Client: What is the target, and where is its site?

Consultant: It is a bacterial FlgD/Vpr Ig-like domain-containing protein, and the site spans strands toward its C-terminus and neighboring loops. All structures and binding effects here are computed predictions, not experimental findings.

Client: Here is the target: MLTIDEDVLPEDFALHQNYPNPFNPTTQIQYDLPEDQFVNIVIYDVMGRNIRNLMNVNQTAGYHVIRWDARNDMGEGVAAGMYIYTIQAGEFNASKKMVLLK

And the starting binder, a nanobody: EVQLVESGGGVVQPGGSLRLSCAASGFTISGKTMYWYRQAAGIERELIAAISLGENTGYVDSVKGRFTISRDNSENTMYLQMNSLRAEDTGLYYCATDNPKSIYPDDDYWGQGTLVTVSS

Predicted starting complex, target first:
Amino acid sequence: MLTIDEDVLPEDFALHQNYPNPFNPTTQIQYDLPEDQFVNIVIYDVMGRNIRNLMNVNQTAGYHVIRWDARNDMGEGVAAGMYIYTIQAGEFNASKKMVLLK
Amino acid sequence: EVQLVESGGGVVQPGGSLRLSCAASGFTISGKTMYWYRQAAGIERELIAAISLGENTGYVDSVKGRFTISRDNSENTMYLQMNSLRAEDTGLYYCATDNPKSIYPDDDYWGQGTLVTVSS
Repeated sequence: MLTIDEDVLPEDFALHQNYPNPFNPTTQIQYDLPEDQFVNIVIYDVMGRNIRNLMNVNQTAGYHVIRWDARNDMGEGVAAGMYIYTIQAGEFNASKKMVLLK
Repeated sequence: EVQLVESGGGVVQPGGSLRLSCAASGFTISGKTMYWYRQAAGIERELIAAISLGENTGYVDSVKGRFTISRDNSENTMYLQMNSLRAEDTGLYYCATDNPKSIYPDDDYWGQGTLVTVSS
């Protein structure tokens, strides 16, 4: 079993730019938790409409990755365009823009 | 001060080609996500192509295979090579890049636009 949690934890909360960007149709979103936190991650369109609720659970301290497949909460593929991903982890809030181009 | 200046627009016959340039100043384009948009008369501005880190590119279906986005980091300039132009490609072409202080496209940095007219 390989583990990477022994002496390497993030020093700060962070939300990273998705990769790949632009993407089609799958991208990865990385975020850092220096401590255990309840994490909420949501995708919105540029009009502020809730598109996908990706994460709403407690997570342990560490480096995390989640994927988005360009589908809304109904499982339907979304249109090409810009989307916003947001994280809330305790008092930490961050948002970044990503581009779906098919 | 961040500025983007488009050039290379003009009048061209259907089937023709144009190369648009977007010269950037006030920041370095290397590693940034850069966009081309177009706006036809009476229509909202539409994103048509983007280029990002590692020269990762994307296009909307209507231009894929005909348009190529690229950049020359040494000249701090992005390009759009437009081939096999059609009448529906007529419009005002803008380049844009992200504003690090906002996630909203209206707050991004935008050029003034360069006009492309495809007519016989």

Numbering runs sequentially along each chain, with no antibody scheme. The first round is G58E. Is predicted binding up, down, or flat?

Consultant: Down, sharply. Binder Gly58, in CDR2, grazes target Pro22 and Leu101, and with glutamate no reliable complex emerges. A charge probably sits poorly beside those nonpolar side chains. The start remains the baseline, the best design so far, on which each round builds.

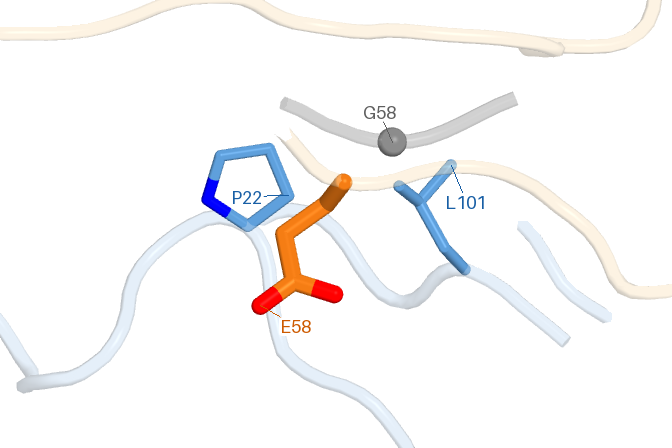
G58E near target Pro22 and Leu101, with the old side chain gray, the new one orange and target residues blue. In every panel, a dashed line is a polar contact in that particular model; the text counts only contacts that most of the models share.

Client: Does binding survive I103V intact?

Consultant: Yes, and it is predicted to improve greatly, so this becomes the baseline. In CDR3, valine rests against target Ile84, Ser95 and Lys96 just as isoleucine does, while binder Tyr104 gains contact with target Ile84. Trimming one carbon may let the loop settle more snugly.

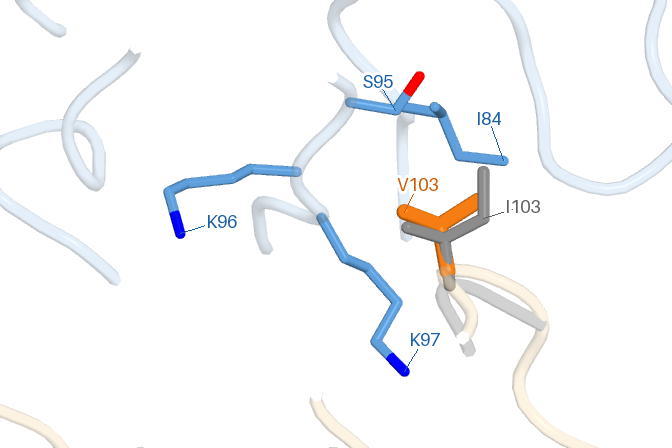
I103V with target Ile84, Ser95, Lys96 and Lys97.

Client: What consequence do T57M and P105H have for binding?

Consultant: Predicted binding becomes much weaker. In the baseline, CDR2's Thr57 brushes target Pro22, and CDR3's Pro105 lies against target Val46 and Met82. The variant cannot be placed with confidence. Losing proline's compact, rigid ring could be responsible, but the mutations are not separated.

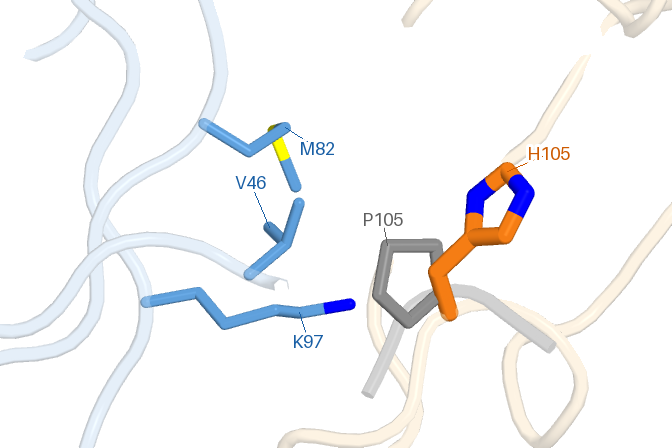
P105H with target Val46, Met82 and Lys97.

Client: Up, down, or flat for D108Q?

Consultant: Far down, in the prediction. Binder Asp108, in CDR3, forms a salt bridge with target Lys97. Glutamine can hydrogen-bond but is neutral, and it leaves the pose uncertain, suggesting that the charge matters.

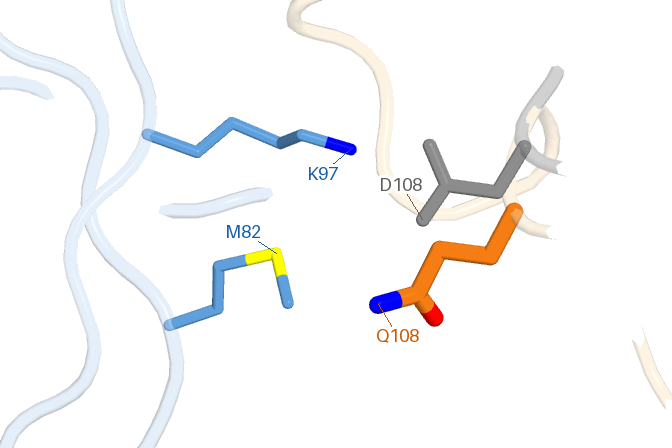
D108Q with target Met82 and Lys97.

Client: Does binding come through E55G intact?

Consultant: No, it is expected to weaken. Neither residue at this CDR2 position keeps steady contact with the target, so contacts do not explain the loss. Glycine may loosen the loop.

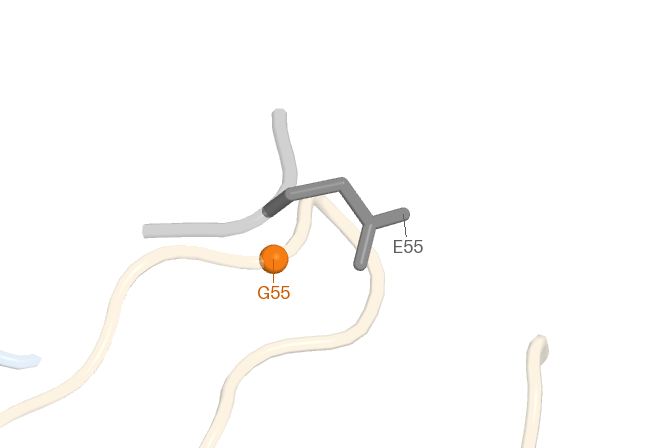
E55G, with no target residue close enough to draw.

Client: What does L53V do to binding?

Consultant: Modelled binding becomes weaker. CDR2's Leu53 just reaches target Tyr19, and the shorter valine loses that touch, although binder Ser52 gains a hydrogen bond to the backbone of target Asn21. These small, opposing changes offer no clear explanation.

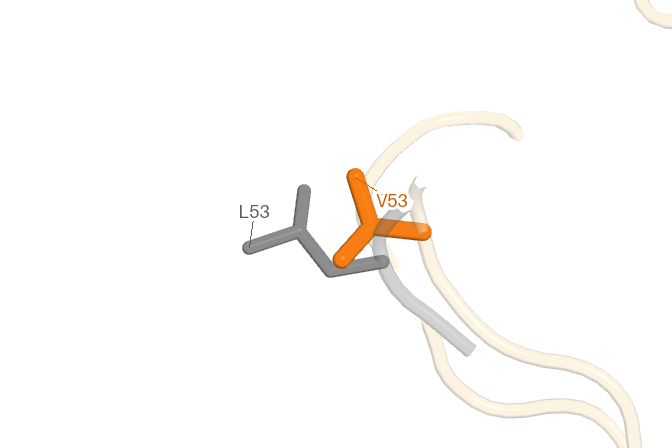
L53V, with no target residue near enough to show.

Client: Is binding up, down, or flat with V103S and D108W?

Consultant: Predicted to be far down, with no dependable pose. Serine puts a polar group where binder Val103 meets target Ile84, Ser95 and Lys96, and bulky tryptophan replaces an acid paired with target Lys97. Either could hurt, though D108Q suggests that losing the acid may suffice.

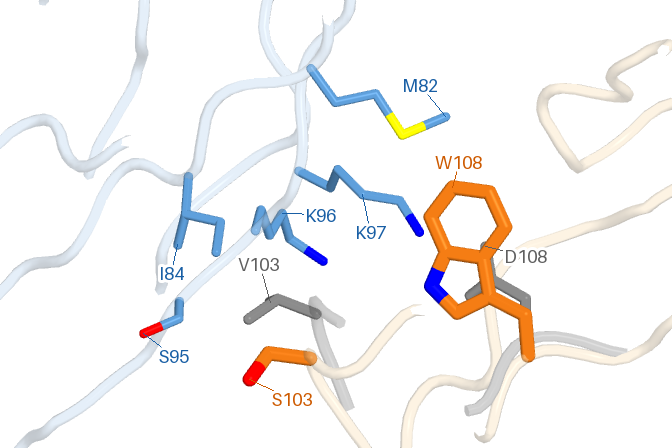
V103S and D108W laid onto the baseline's pose, with target Met82, Ile84, Ser95, Lys96 and Lys97.

Client: Does binding survive T33I with L53P?

Consultant: Yes, and the prediction improves, so both join the baseline. In CDR1, Thr33 only skims target Asn21, whereas Ile33 packs against it. Binder Pro53 gives up the light touch on target Tyr19, and binder Lys64 gains packing against target Lys102. Isoleucine's larger surface plausibly helps, but neither mutation can take sole credit.

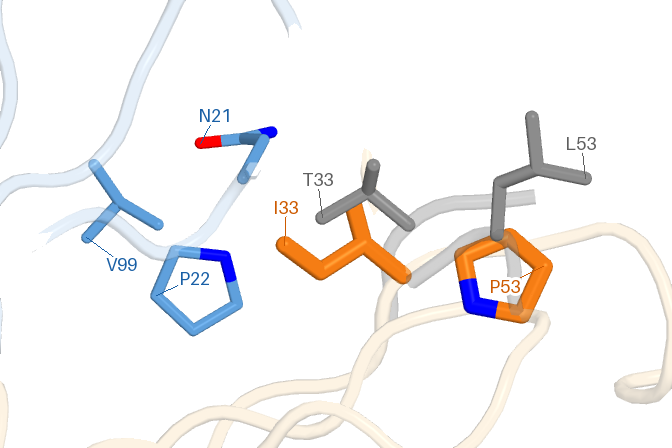
T33I and L53P with target Asn21, Pro22 and Val99.

Client: What follows from D98Q with Y104F?

Consultant: Computed binding becomes much weaker, and no trustworthy pose remains. In the baseline's CDR3, Asp98 makes a second salt bridge to target Lys97, and Tyr104 leans on target Ile84. Phenylalanine keeps the ring, so the lost charge is the likelier cause, though it is not isolated.

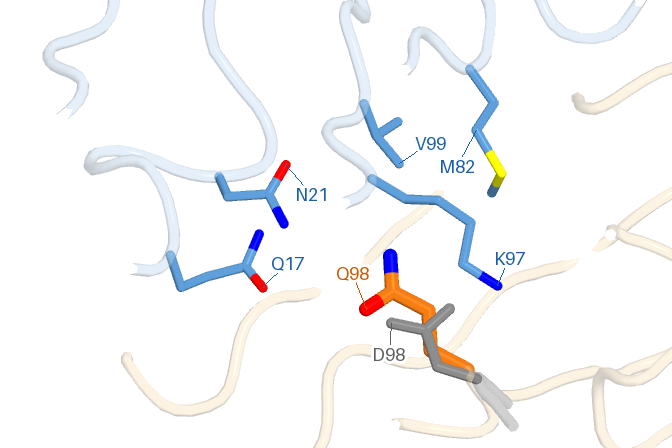
D98Q with target Gln17, Asn21, Met82, Lys97 and Val99.

Client: Up, down, or flat for Y35L with Y104F?

Consultant: Down steeply, as modelled. CDR1's Tyr35 covers target Met82 and Val99, while leucine reaches only Val99, and binder Phe104 loses hold of target Ile84. Binder Leu47 and Pro105 also leave target Met82, and binder Val103 leaves target Lys96. New contacts with target Gly81, Lys97 and Val99 do not compensate. The interface seems to shift away from Met82.

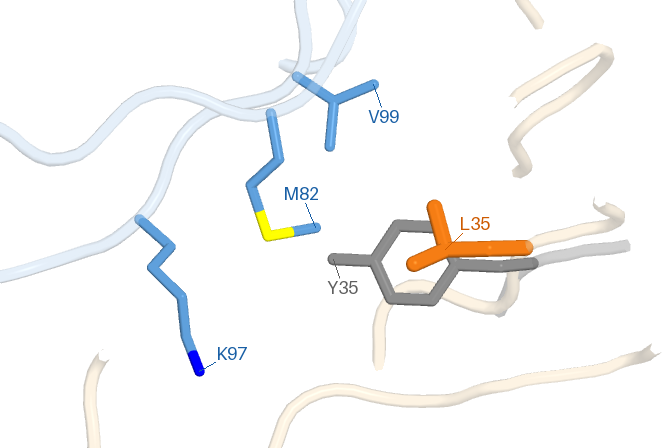
Y35L with target Met82, Lys97 and Val99.

Client: Does binding stay intact with I33M and G58D?

Consultant: No, it is predicted to weaken. Binder Met33 keeps isoleucine's contact with target Asn21, and binder Asp58 presses on target Pro22 and Leu101, which glycine only grazes. At target Lys102, binder Asp61 gains a backbone hydrogen bond while binder Lys64 loses its packing. As with G58E, an acid against nonpolar residues is a plausible cost, though methionine may contribute.

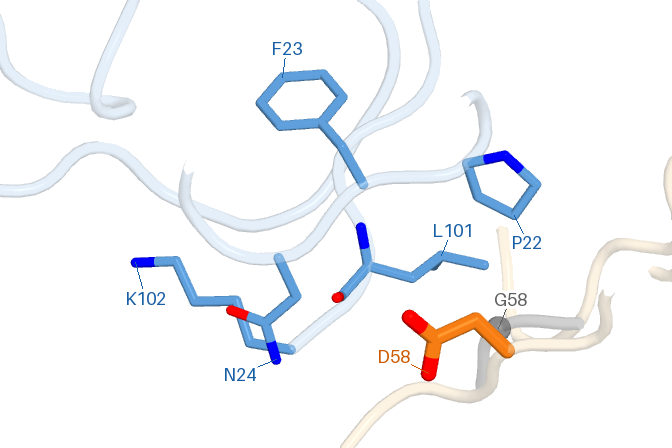
G58D with target Pro22, Phe23, Asn24, Leu101 and Lys102.

Client: What consequence do N56L and T57S have?

Consultant: Essentially none; predicted binding is about the same, and the baseline stays. In CDR2, Asn56 lightly touches target Tyr19 through Pro22, and leucine does likewise except at Asn21. Binder Ser57 brushes target Pro22 as threonine does. Such glancing contacts seem to tolerate change.

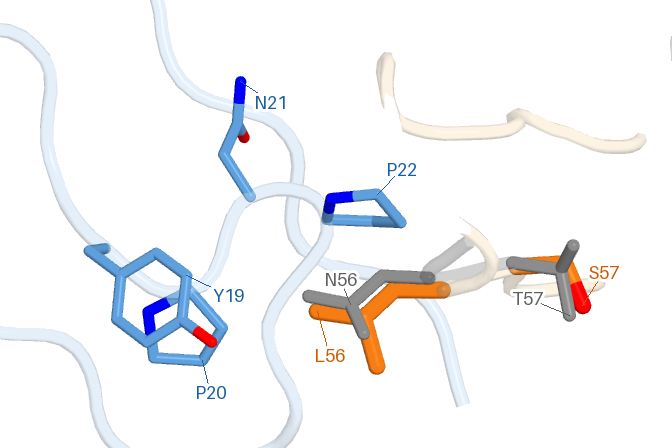
N56L and T57S with target Tyr19, Pro20, Asn21 and Pro22.

Client: Up, down, or flat with Y59I and D108S?

Consultant: Far down, by prediction. CDR2's Tyr59 shares a backbone-to-backbone hydrogen bond with target Lys102, whereas isoleucine merely skims Leu101 and Lys102. Binder Ser108 offers target Lys97 a hydrogen bond in place of the salt bridge. Binder Val103 gains contact with that lysine, but binder Lys64, Tyr104 and Pro105 each lose a packing contact. Both mutations plausibly loosen an anchor.

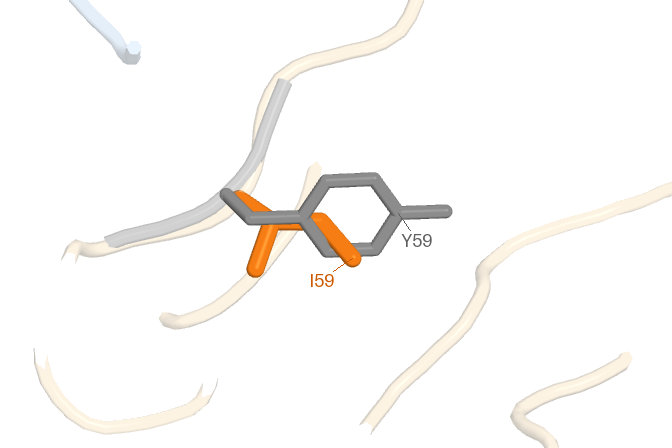
Y59I, with no target residue within drawing range.

Client: Does binding survive M34L with T57A?

Consultant: Yes, and it is predicted to improve, so both enter the baseline. Neither methionine nor leucine at CDR1 position 34 steadily contacts the target, and binder Ala57 brushes target Pro22 as threonine does. The contacts leave the gain unexplained; an effect within the nanobody is possible.

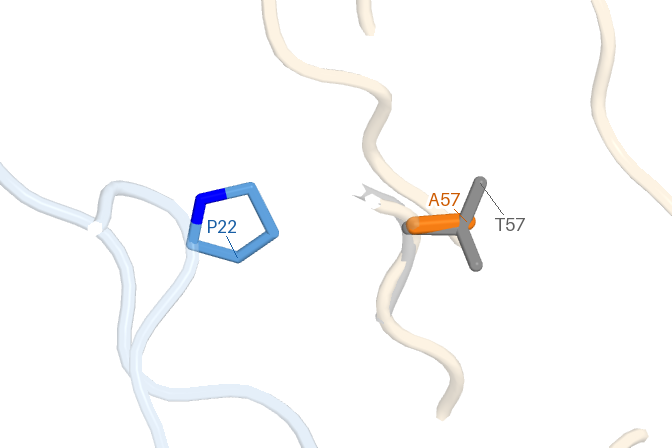
T57A with target Pro22.

Client: What do G58T and Y104I do to binding?

Consultant: Expected binding becomes much weaker, without a credible pose. In the baseline, Gly58 lightly meets target Pro22, Leu101 and Lys102, and binder Tyr104 rests on target Ile84. Both replacements branch close to the backbone and may fit awkwardly, but their effects cannot be told apart.

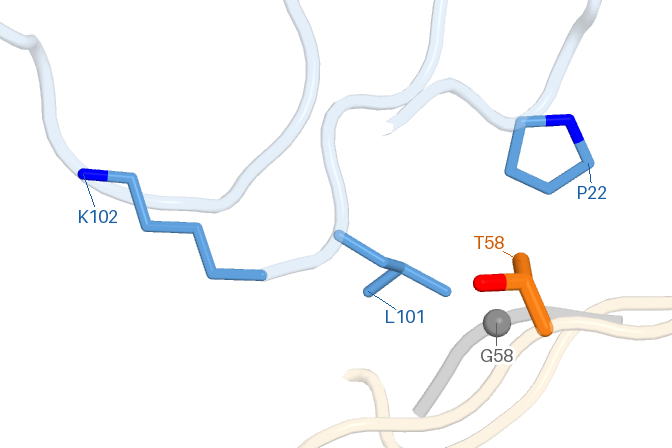
G58T with target Pro22, Leu101 and Lys102.

Client: Up, down, or flat for G58L?

Consultant: About flat, as predicted, so the baseline keeps glycine. Where glycine makes only faint contacts, binder Leu58 nestles against target Pro22, Phe23 and Leu101, and binder Ile33 also reaches target Pro22. However, binder Tyr59 loses its backbone bond to target Lys102. The added nonpolar packing and the lost bond may cancel.

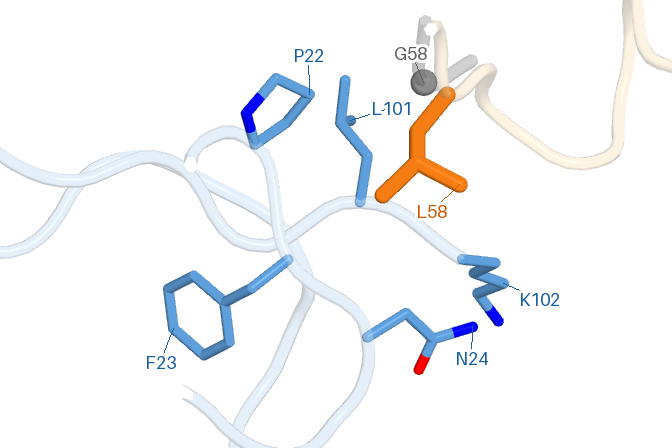
G58L with target Pro22, Phe23, Asn24, Leu101 and Lys102.

Client: Which design ranks best overall?

Consultant: The one carrying T33I, M34L, L53P, T57A and I103V. Its predicted binding is far better than the start's, and its interface is modelled with confidence.

Its sequence is: EVQLVESGGGVVQPGGSLRLSCAASGFTISGKILYWYRQAAGIERELIAAISPGENAGYVDSVKGRFTISRDNSENTMYLQMNSLRAEDTGLYYCATDNPKSVYPDDDYWGQGTLVTVSS

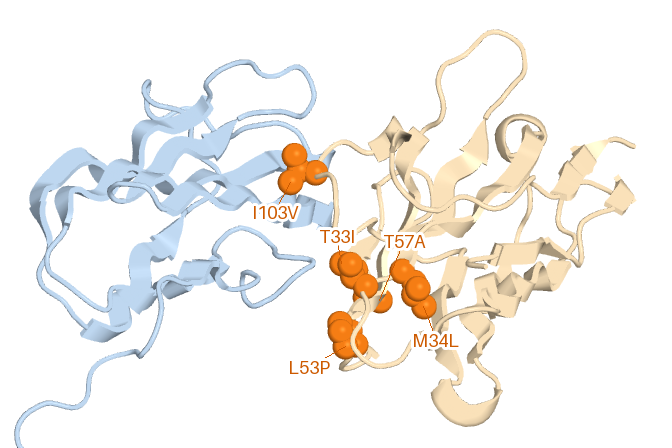
The final complex, with the target pale blue, the binder pale orange and side chains that differ from the start as orange spheres.

Client: What does this target want from a binder?

Consultant: The predictions favor two acids, binder Asp98 and Asp108, paired with target Lys97. The case is firmest for Asp108, the only one changed alone.

Around that pairing they favor close nonpolar packing. Binder Tyr35 spreads its ring over target Met82 and Val99, framework Leu47 meets target Met82 and Leu101, and binder Pro105 meets target Val46 and Met82. Beside target Ile84, valine is preferred to isoleucine at binder position 103, with Tyr104 alongside. Binder Ile33 and Ala50 rest on the target loop at Asn21 and Pro22, while the binder's Tyr59 backbone and Lys64 hydrogen-bond to the backbone of target Lys102.

At binder position 58, the predictions accept glycine or leucine and disfavor an acid. They also favor keeping binder Glu55 over glycine, despite its lack of steady contact. Above all, they favor avoiding mutations that neutralize the partners of target Lys97 or strip the packing from target Met82 and Ile84.